# A nanobody on the helical face of a mannose transporter subunit

The surface this nanobody covers on the PTS system mannose-specific transporter subunit IIAB is mostly helical. Phenylalanines and methionines form a hydrophobic patch, bordered by acidic and small polar side chains.

Target sequence: MIRILIVTHGELASALKTSSKMFFGEMSDSLETIGLFPTDSPDSLQVKIKEKINEIDDGSGVLIFVDIFAGSPFNNVAIVLDELKEDHKLQCFTGVNMPLLMEALASCQTMDIESLTDHLEKVSKDTIVNLRKALDI

Starting nanobody: QVQLVESGGGLVQPGGRLRLSCAASGFTSIIIIMQWYRQSPGTERELVAAIYANGDSTDYGDSVKGRFTISRDNAKTTVYLEMNSLKPEDTATYYCSAYHSLKDYWGRGTQVTVSS

Modelled complex:
Amino acid sequence: MIRILIVTHGELASALKTSSKMFFGEMSDSLETIGLFPTDSPDSLQVKIKEKINEIDDGSGVLIFVDIFAGSPFNNVAIVLDELKEDHKLQCFTGVNMPLLMEALASCQTMDIESLTDHLEKVSKDTIVNLRKALDI
Amino acid sequence: QVQLVESGGGLVQPGGRLRLSCAASGFTSIIIIMQWYRQSPGTERELVAAIYANGDSTDYGDSVKGRFTISRDNAKTTVYLEMNSLKPEDTATYYCSAYHSLKDYWGRGTQVTVSS
């Protein structure tokens, strides 16, 4: 089964996991989260990411979400992806939100990581909707 | 090729009961939200009930609270609507819908008629 790791500034990763439980219940317990807080040392995040990937990957791969296309979560995931590319199937999306995460969680048991990545790229454009335009109001 | 097929509609007297079923097929991942809507001639489609993937989180329209119960069987990929204490104003075509891959899918509907 593809495993999902969420790496963000602050509490966002853990809040996304908690909110997803409203839809998926205990299935969301498989989500792994790492938050970067002001008190963390600069080197601890990269180590935490590598250790978590090695812990959870069963050979099916790890899908990683980060919050923004900048900053320490993004930079450390990028380093780890390059460093571990021979040992793990790794994919990463930035700009995580509830619909994107929920789609990944709904599909992670039935798709391989390459197919899941292609699917998420296709649907990511629809995760944010201008509601007034969509409803013509 | 996704498909939703409703069944269990029919003619019933006021105060009666019906159980609707919606069988979903062709879905390759978990259906995050399954719903029942209804529509009477000359009205807009209205939400009757919704159930989330966990099978425990539900929402109901005000007019059916306490009378209708939504449930789902994820192993069979089927959603149910247990309708009790039926009233003439419950007469409508009932539609199953599924929120999947950021799209809404709809069944063809099943007719429920509540009449003396």
């Amino acid at each position: 089964m593809i495993r999902i790791l969420i790496v963000t500034h602050g509490e966002l990763a853990s809040a996304l996991k908690t909110s997803s439980k409203m839809f998926f219940g205990e299935m969301s317990d498989s989500l792994e989260t790492i938050g970067l807080f002001p008190t963390d040392s600069p080197d601890s995040l990269q180590v935490k990411i590598k250790e978590k990937i090695n812990e959870i990957d069963d050979g099916s791969g790890v899908l990683i979400f980060v919050d923004i296309f900048a900053g320490s979560p993004f930079n450390n995931v990028a380093i780890v992806l390059d460093e571990l590319k021979e040992d793990h199937k790794l994919q990463c999306f930035t700009g995580v939100n509830m619909p994107l995460l929920m789609e990944a969680l709904a599909s992670c048991q039935t798709m391989d990581i390459e197919s899941l990545t292609d699917h998420l790229e296709k649907v990511s454009k629809d995760t944010i909707v201008n509601l007034r335009k969509a409803l013509d109001i | 090729q996704v498909q939703l097929v409703e069944s269990g509609g029919g003619l019933v007297q006021p105060g009666g009961r019906l159980r609707l079923s919606c069988a979903a097929s062709g879905f390759t991942s978990i259906i995050i939200i399954m719903q029942w809507y209804r529509q009477s001639p000359g009205t807009e489609r209205e939400l009757v009930a919704a159930i989330y993937a966990n099978g425990d989180s539900t929402d109901y329209g005000d007019s059916v609270k306490g009378r209708f119960t939504i449930s789902r069987d994820n192993a069979k990929t089927t959603v149910y609507l247990e309708m009790n204490s039926l009233k003439p104003e419950d007469t409508a075509t009932y539609y199953c819908s599924a929120y999947h891959s950021l799209k809404d899918y709809w069944g063809r509907g099943t007719q429920v008629t509540v009449s003396s």

All structures and changes in binding described here are computed, and none has been confirmed by measurement. Numbering is sequential along each chain, without an antibody scheme. Mutations always belong to the binder, and each candidate is built on the running best, initially the starting design.

## CDR1 and its neighbouring loops

The first candidate is T28H/S29Y/I30F/S101K. Binder T28 hydrogen-bonds through its backbone to target T110, S29 touches target S107, I30 meets target M27 and A106, and S101 hydrogen-bonds to target E103. In the prediction, this mutant looks like a step backward. It cannot be placed reliably, so crowding by three new rings is only a possible cause.

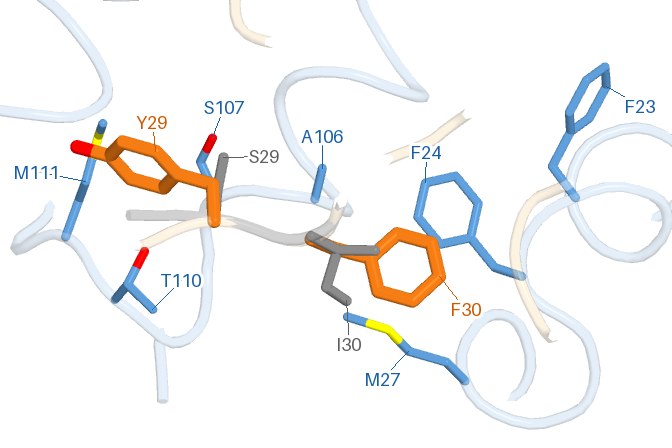
S29Y/I30F is overlaid on the earlier pose near target M27, A106 and S107, with old side chains gray, new ones orange and target residues blue. Here and below, any dashes link polar atoms that lie close in one sampled model; the text counts only contacts that most of the models share.

T28S/S29V/I32K/S101A revisits three of those positions and adds I32, which rests against target F24, M102 and A106. The variant is predicted to bind less strongly than the running best. Its placement is uncertain, though a lysine among those nonpolar partners would plausibly be costly.

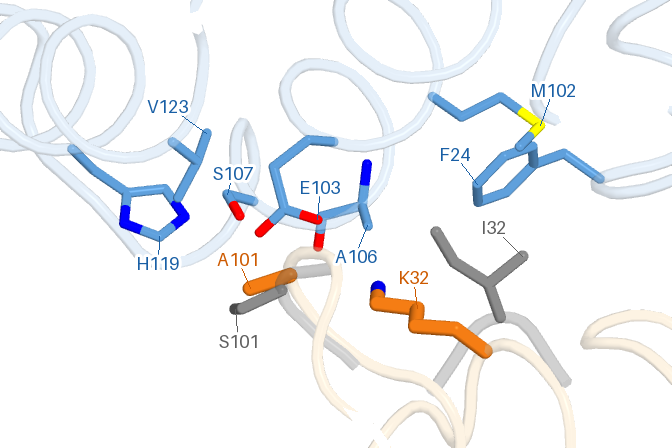
I32K/S101A is overlaid on the earlier pose near target F24, M102 and E103.

I30D/Y52L/A53S alters the contact with target M27 and A106, along with two CDR2 residues. Y52 touches target F23, while A53 touches target F24 and shares a backbone hydrogen bond with F23. In the model, the change seems to hurt. No dependable structure results, but polar side chains may suit this greasy patch poorly.

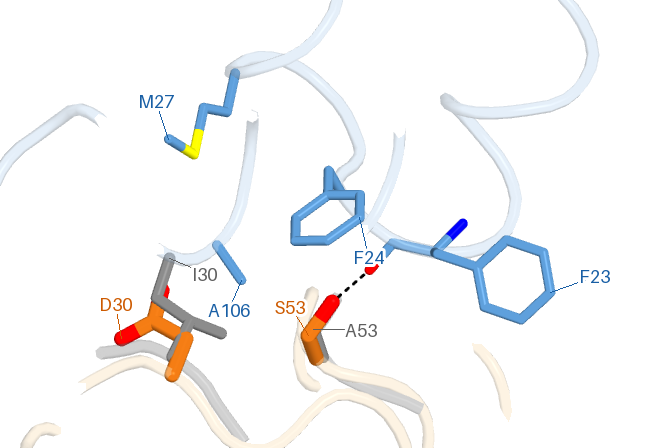
I30D/A53S is shown with target F23, F24, M27 and A106.

I30L/S57G/S101A reshapes the same CDR1 contact and removes hydroxyls that bond to the target's M22 backbone and E103. Once it is introduced, predicted binding is neither tighter nor weaker, and the starting design stays. L30 adds target F24 and binder Y52 reaches M22, while G57 loses contact and A101 keeps only its backbone bond. Gains and losses may cancel.

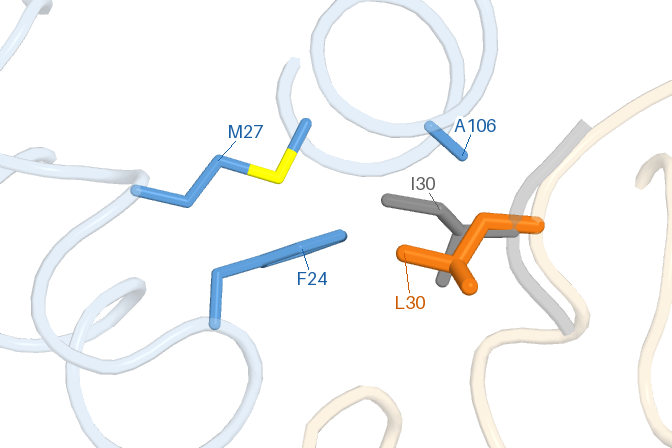
I30L is shown with target F24, M27 and A106.

I32V trims one carbon from the side chain against target F24, M102 and A106. With it present, the binder's hold is expected to loosen. The complex cannot be modelled with confidence, but this lone mutation suggests that the site needs isoleucine's full reach.

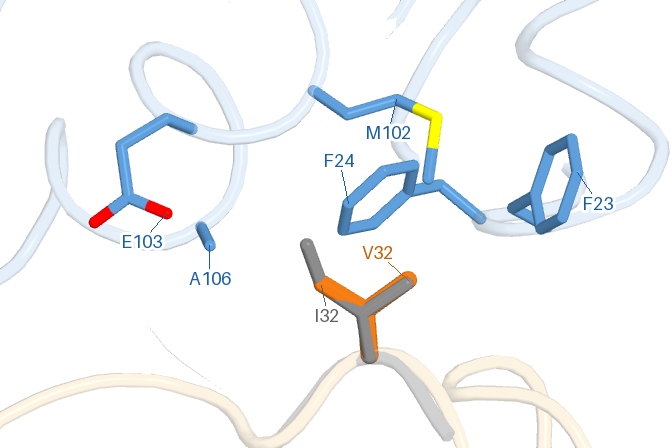
I32V is shown beside target F24, M102 and A106.

## CDR3 and the acidic border

In H100K/S101A/L102A, the outgoing H100 has no stable partner, S101 bonds to target E103, and L102 lies against target V123 and T127. According to the prediction, this variant binds better than the running best, which it replaces.

K100 forms a salt bridge with target E103, A101 retains the backbone bond, and A102 meets target D126 and T127. Elsewhere, binder K103 gains a salt bridge with D126, S29 gains a hydrogen bond to target S107, and I30 loses its backbone bond to target A106. Charge pairing probably helps, although no single mutation can take the credit.

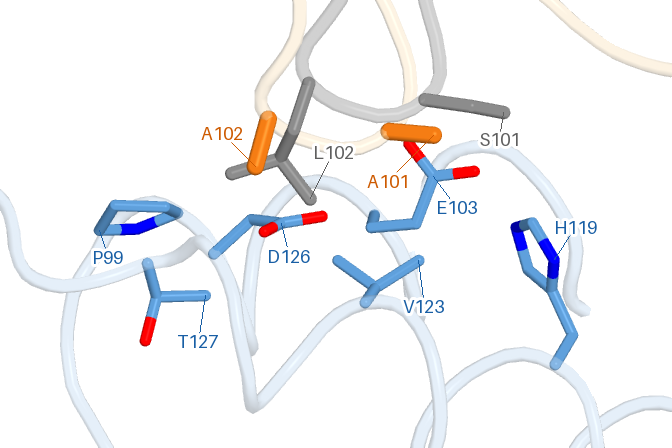
S101A/L102A is shown with target E103, V123, D126 and T127.

## Around the target's phenylalanines

I30L now comes alone, at a position whose isoleucine touches only target M27. The mutant looks like an improvement in the prediction and is carried forward. Leucine keeps M27, reaches target F24 and A106, and restores the backbone bond to A106. Recovering that bond may explain the contrast with the earlier I30L candidate, whose parent already had it.

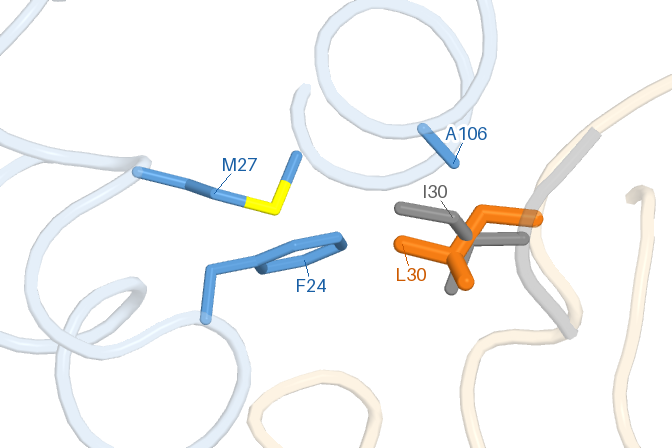
I30L is shown among target F24, M27 and A106.

A53V enlarges the residue that touches target F24 and pairs with the F23 backbone. Its computed binding is weaker than that of the running best. Valine still touches F24 but loses the hydrogen bond, perhaps because its branch displaces the backbone in this version of the loop.

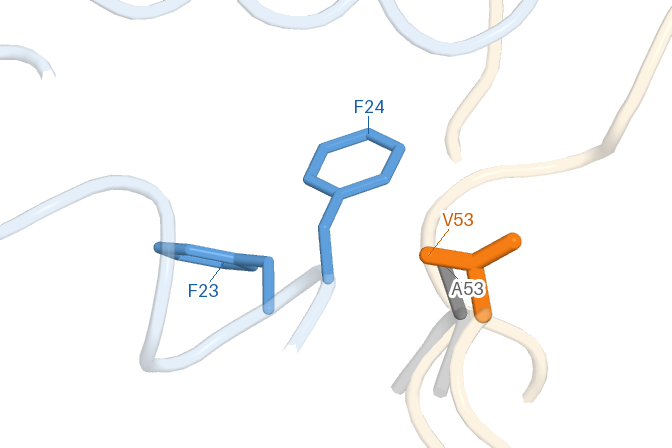
A53V is shown beside target F23 and F24.

S29Y/L30M/N54I/S57D spans two loops. S29 bonds to target S107, L30 meets target F24, M27 and A106, N54 lies against target F23 and F24, and S57 bonds to the target's M22 backbone. The change seems to hurt predicted binding badly. Without a trustworthy structure, contacts cannot explain the loss.

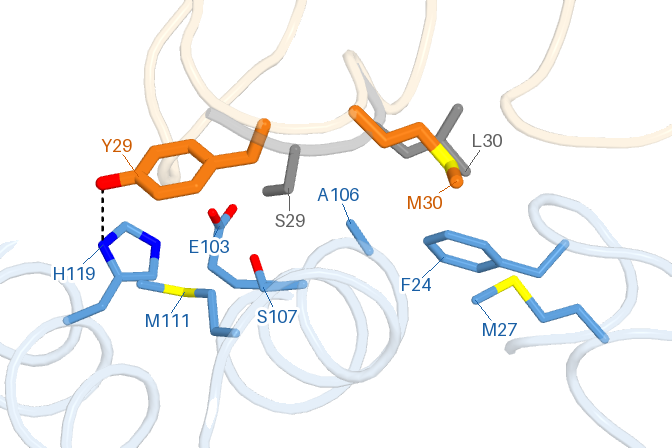
S29Y/L30M is shown with target F24, M27, S107 and M111.

S29G/Y52V/N54S/S57R changes the same partners of target S107, F24 and M22, and also replaces the tyrosine against target F23. Once it is introduced, the nanobody is predicted to bind more tightly, and it becomes the running best.

G29 only grazes target A106 and T110, V52 keeps F23, S54 retains F24 and the backbone bond to F23, and R57 lies against M22. Binder T28 gains target M111, and K100 adds a hydrogen bond to target S107. Smaller side chains may let the loops settle more comfortably.

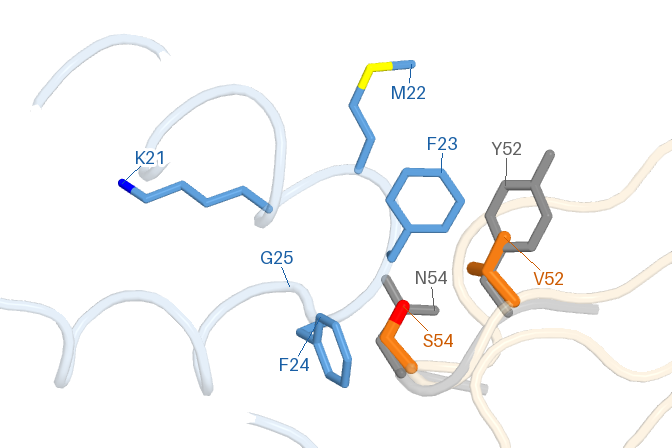
Y52V/N54S is shown with target M22, F23 and F24.

T28L/I33L/A53V alters residues touching target M111, F23 and F24, respectively. With these mutations present, the binder's grip is expected to stay about the same, and they are not kept. L28 brushes target E103 and S107, L33 disengages, and V53 touches both phenylalanines without its backbone bond. Binder L30 loses F24, but I32 and S54 gain interactions with F23, which may compensate.

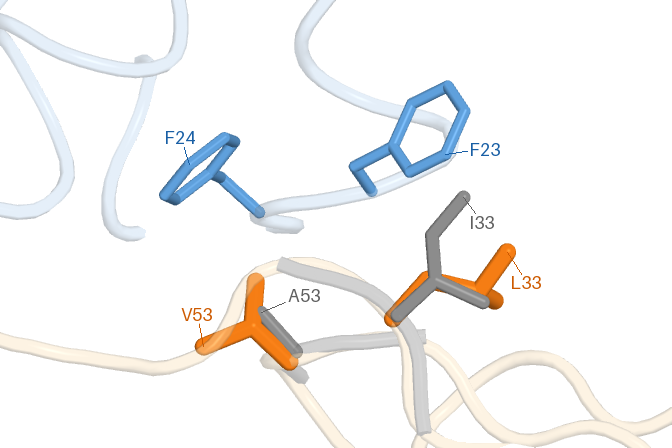
I33L/A53V is shown beside target F23 and F24.

## CDR2 and CDR3 across the face

S54G/Y99E/K100P/A102L replaces the serine at target F23 and F24, a tyrosine skimming target P99 and M102, the lysine paired with target E103, and the alanine at target D126 and T127. According to the prediction, it binds far worse than the running best. No reliable arrangement emerges, but proline cannot form the salt bridge, and the acidic border may repel glutamate.

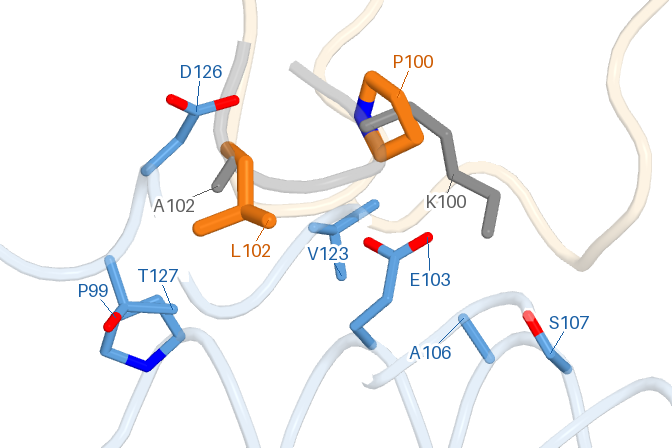
K100P/A102L is shown with target E103, D126 and T127.

V52Y restores the original tyrosine where valine touches target F23. This mutant looks like a step backward in the model. Tyrosine also touches F23, so the contacts do not explain the preference for valine.

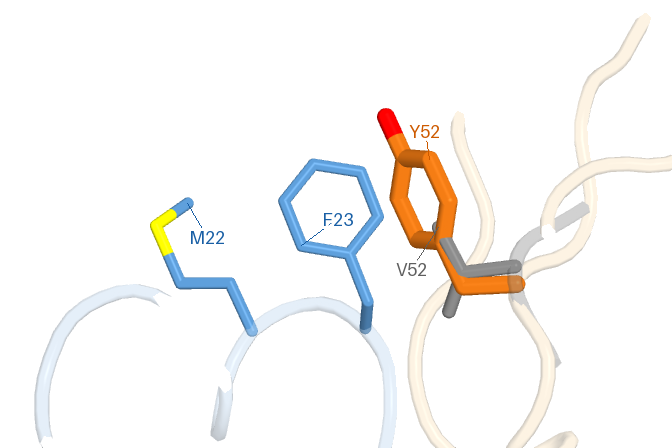
V52Y is shown beside target M22 and F23.

A53V returns alone in the revised CDR2, where alanine still touches target F24 and bonds to the F23 backbone. The variant is computed to bind about as strongly as the running best, so alanine stays. Both interactions survive, and binder S54 gains a hydrogen bond to the F23 backbone while L30 loses F24. The neighbouring serine may make valine more tolerable than before.

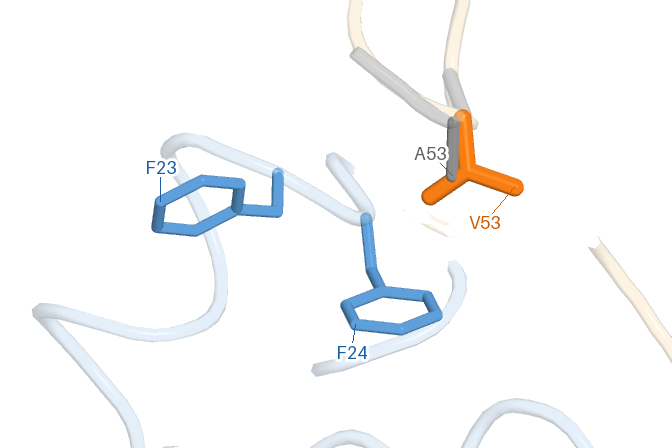
A53V is shown with target F23 and F24.

## The hydrophobic patch and its rim

I32R/A53V/K100N combines that mutation with changes to the isoleucine against target F24, M102 and A106 and the lysine bonded to target E103 and S107. In the prediction, the change seems to hurt severely. The geometry is unresolved, but burying arginine while giving up a salt bridge is a plausible cause.

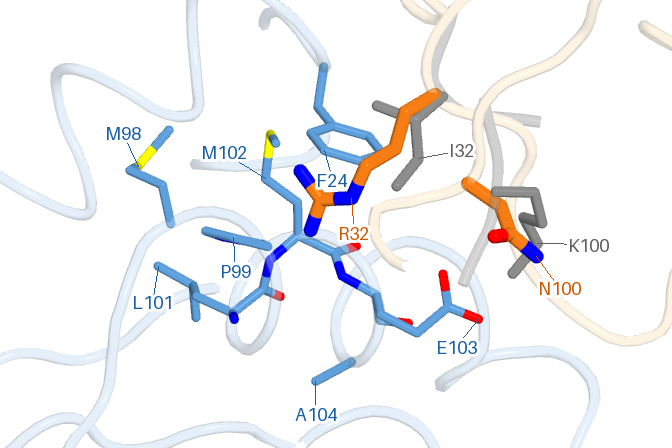
I32R/K100N is overlaid on the earlier pose near target F24, M102 and E103.

G29Y puts a ring where glycine lightly meets target A106 and T110. Once it is introduced, the nanobody is predicted to be a far weaker binder. Tyrosine reaches target S107, M111 and H119, but binder T28 loses M111 and K100 loses its bond to S107. The ring appears to win its contacts at the expense of more useful ones.

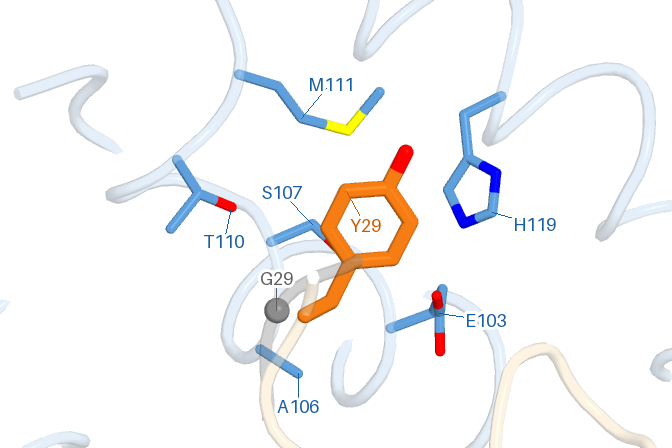
G29Y is shown with target S107, M111 and H119.

L30Y/A53Y/S54G changes three residues that touch target F24 and make backbone bonds to target A106 or F23. With it present, the binder's hold is expected to loosen. Y30 keeps A106, meets target M27 and bonds to target Q109, but both Y30 and G54 lose F24. Y53 touches F24 and M27 and drops its backbone bond. The rings may be too bulky for close pairing.

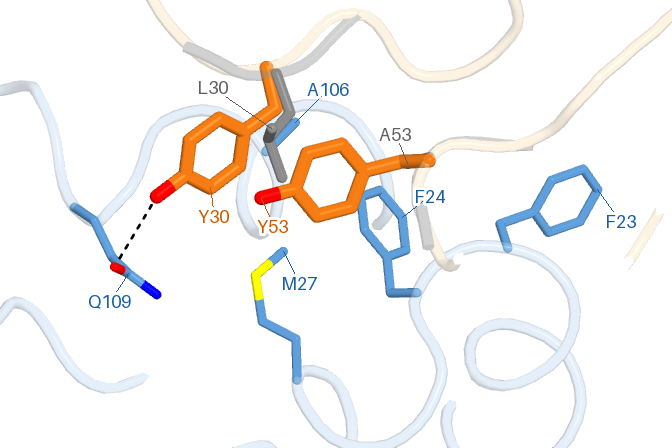
L30Y/A53Y is shown with target F24, M27, A106 and Q109.

## The whole interface

The best design overall carries S29G/I30L/Y52V/N54S/S57R/H100K/S101A/L102A. It is predicted to bind far better than the start, with moderate confidence in the modelled interface.

Final nanobody: QVQLVESGGGLVQPGGRLRLSCAASGFTGLIIIMQWYRQSPGTERELVAAIVASGDRTDYGDSVKGRFTISRDNAKTTVYLEMNSLKPEDTATYYCSAYKAAKDYWGRGTQVTVSS

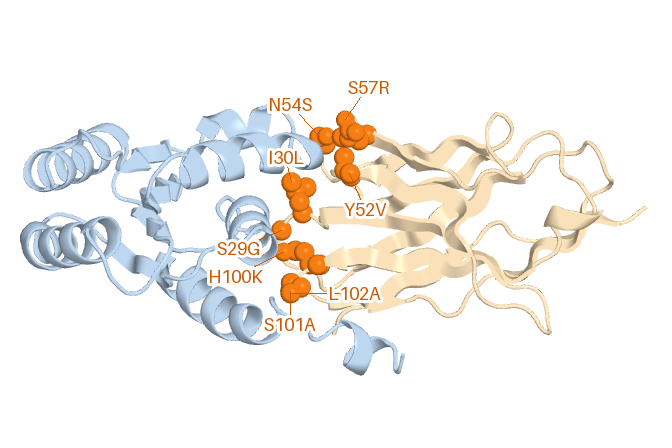
The final complex shows the target in pale blue and the binder in pale orange, with side chains that differ from the start as orange spheres.

The predictions favor aliphatic side chains against target F23, F24, M102 and A106: leucine at binder position 30, isoleucine at 32 and valine at 52, supported by I33. Small residues at 53 and 54 suit backbone pairing with target F23, and R57 covers target M22. At the acidic border, the favored arrangement pairs binder K100 and K103 with target E103 and D126, with alanines between the lysines. The preferences at 54, 57 and in CDR3 rest on grouped mutations or modelled contacts.

Single mutations argue against tyrosine at 29 or 52 and against shortening I32, while valine at 53 offers no predicted gain. Less directly, the predictions discourage placing charge in the hydrophobic patch or removing K100.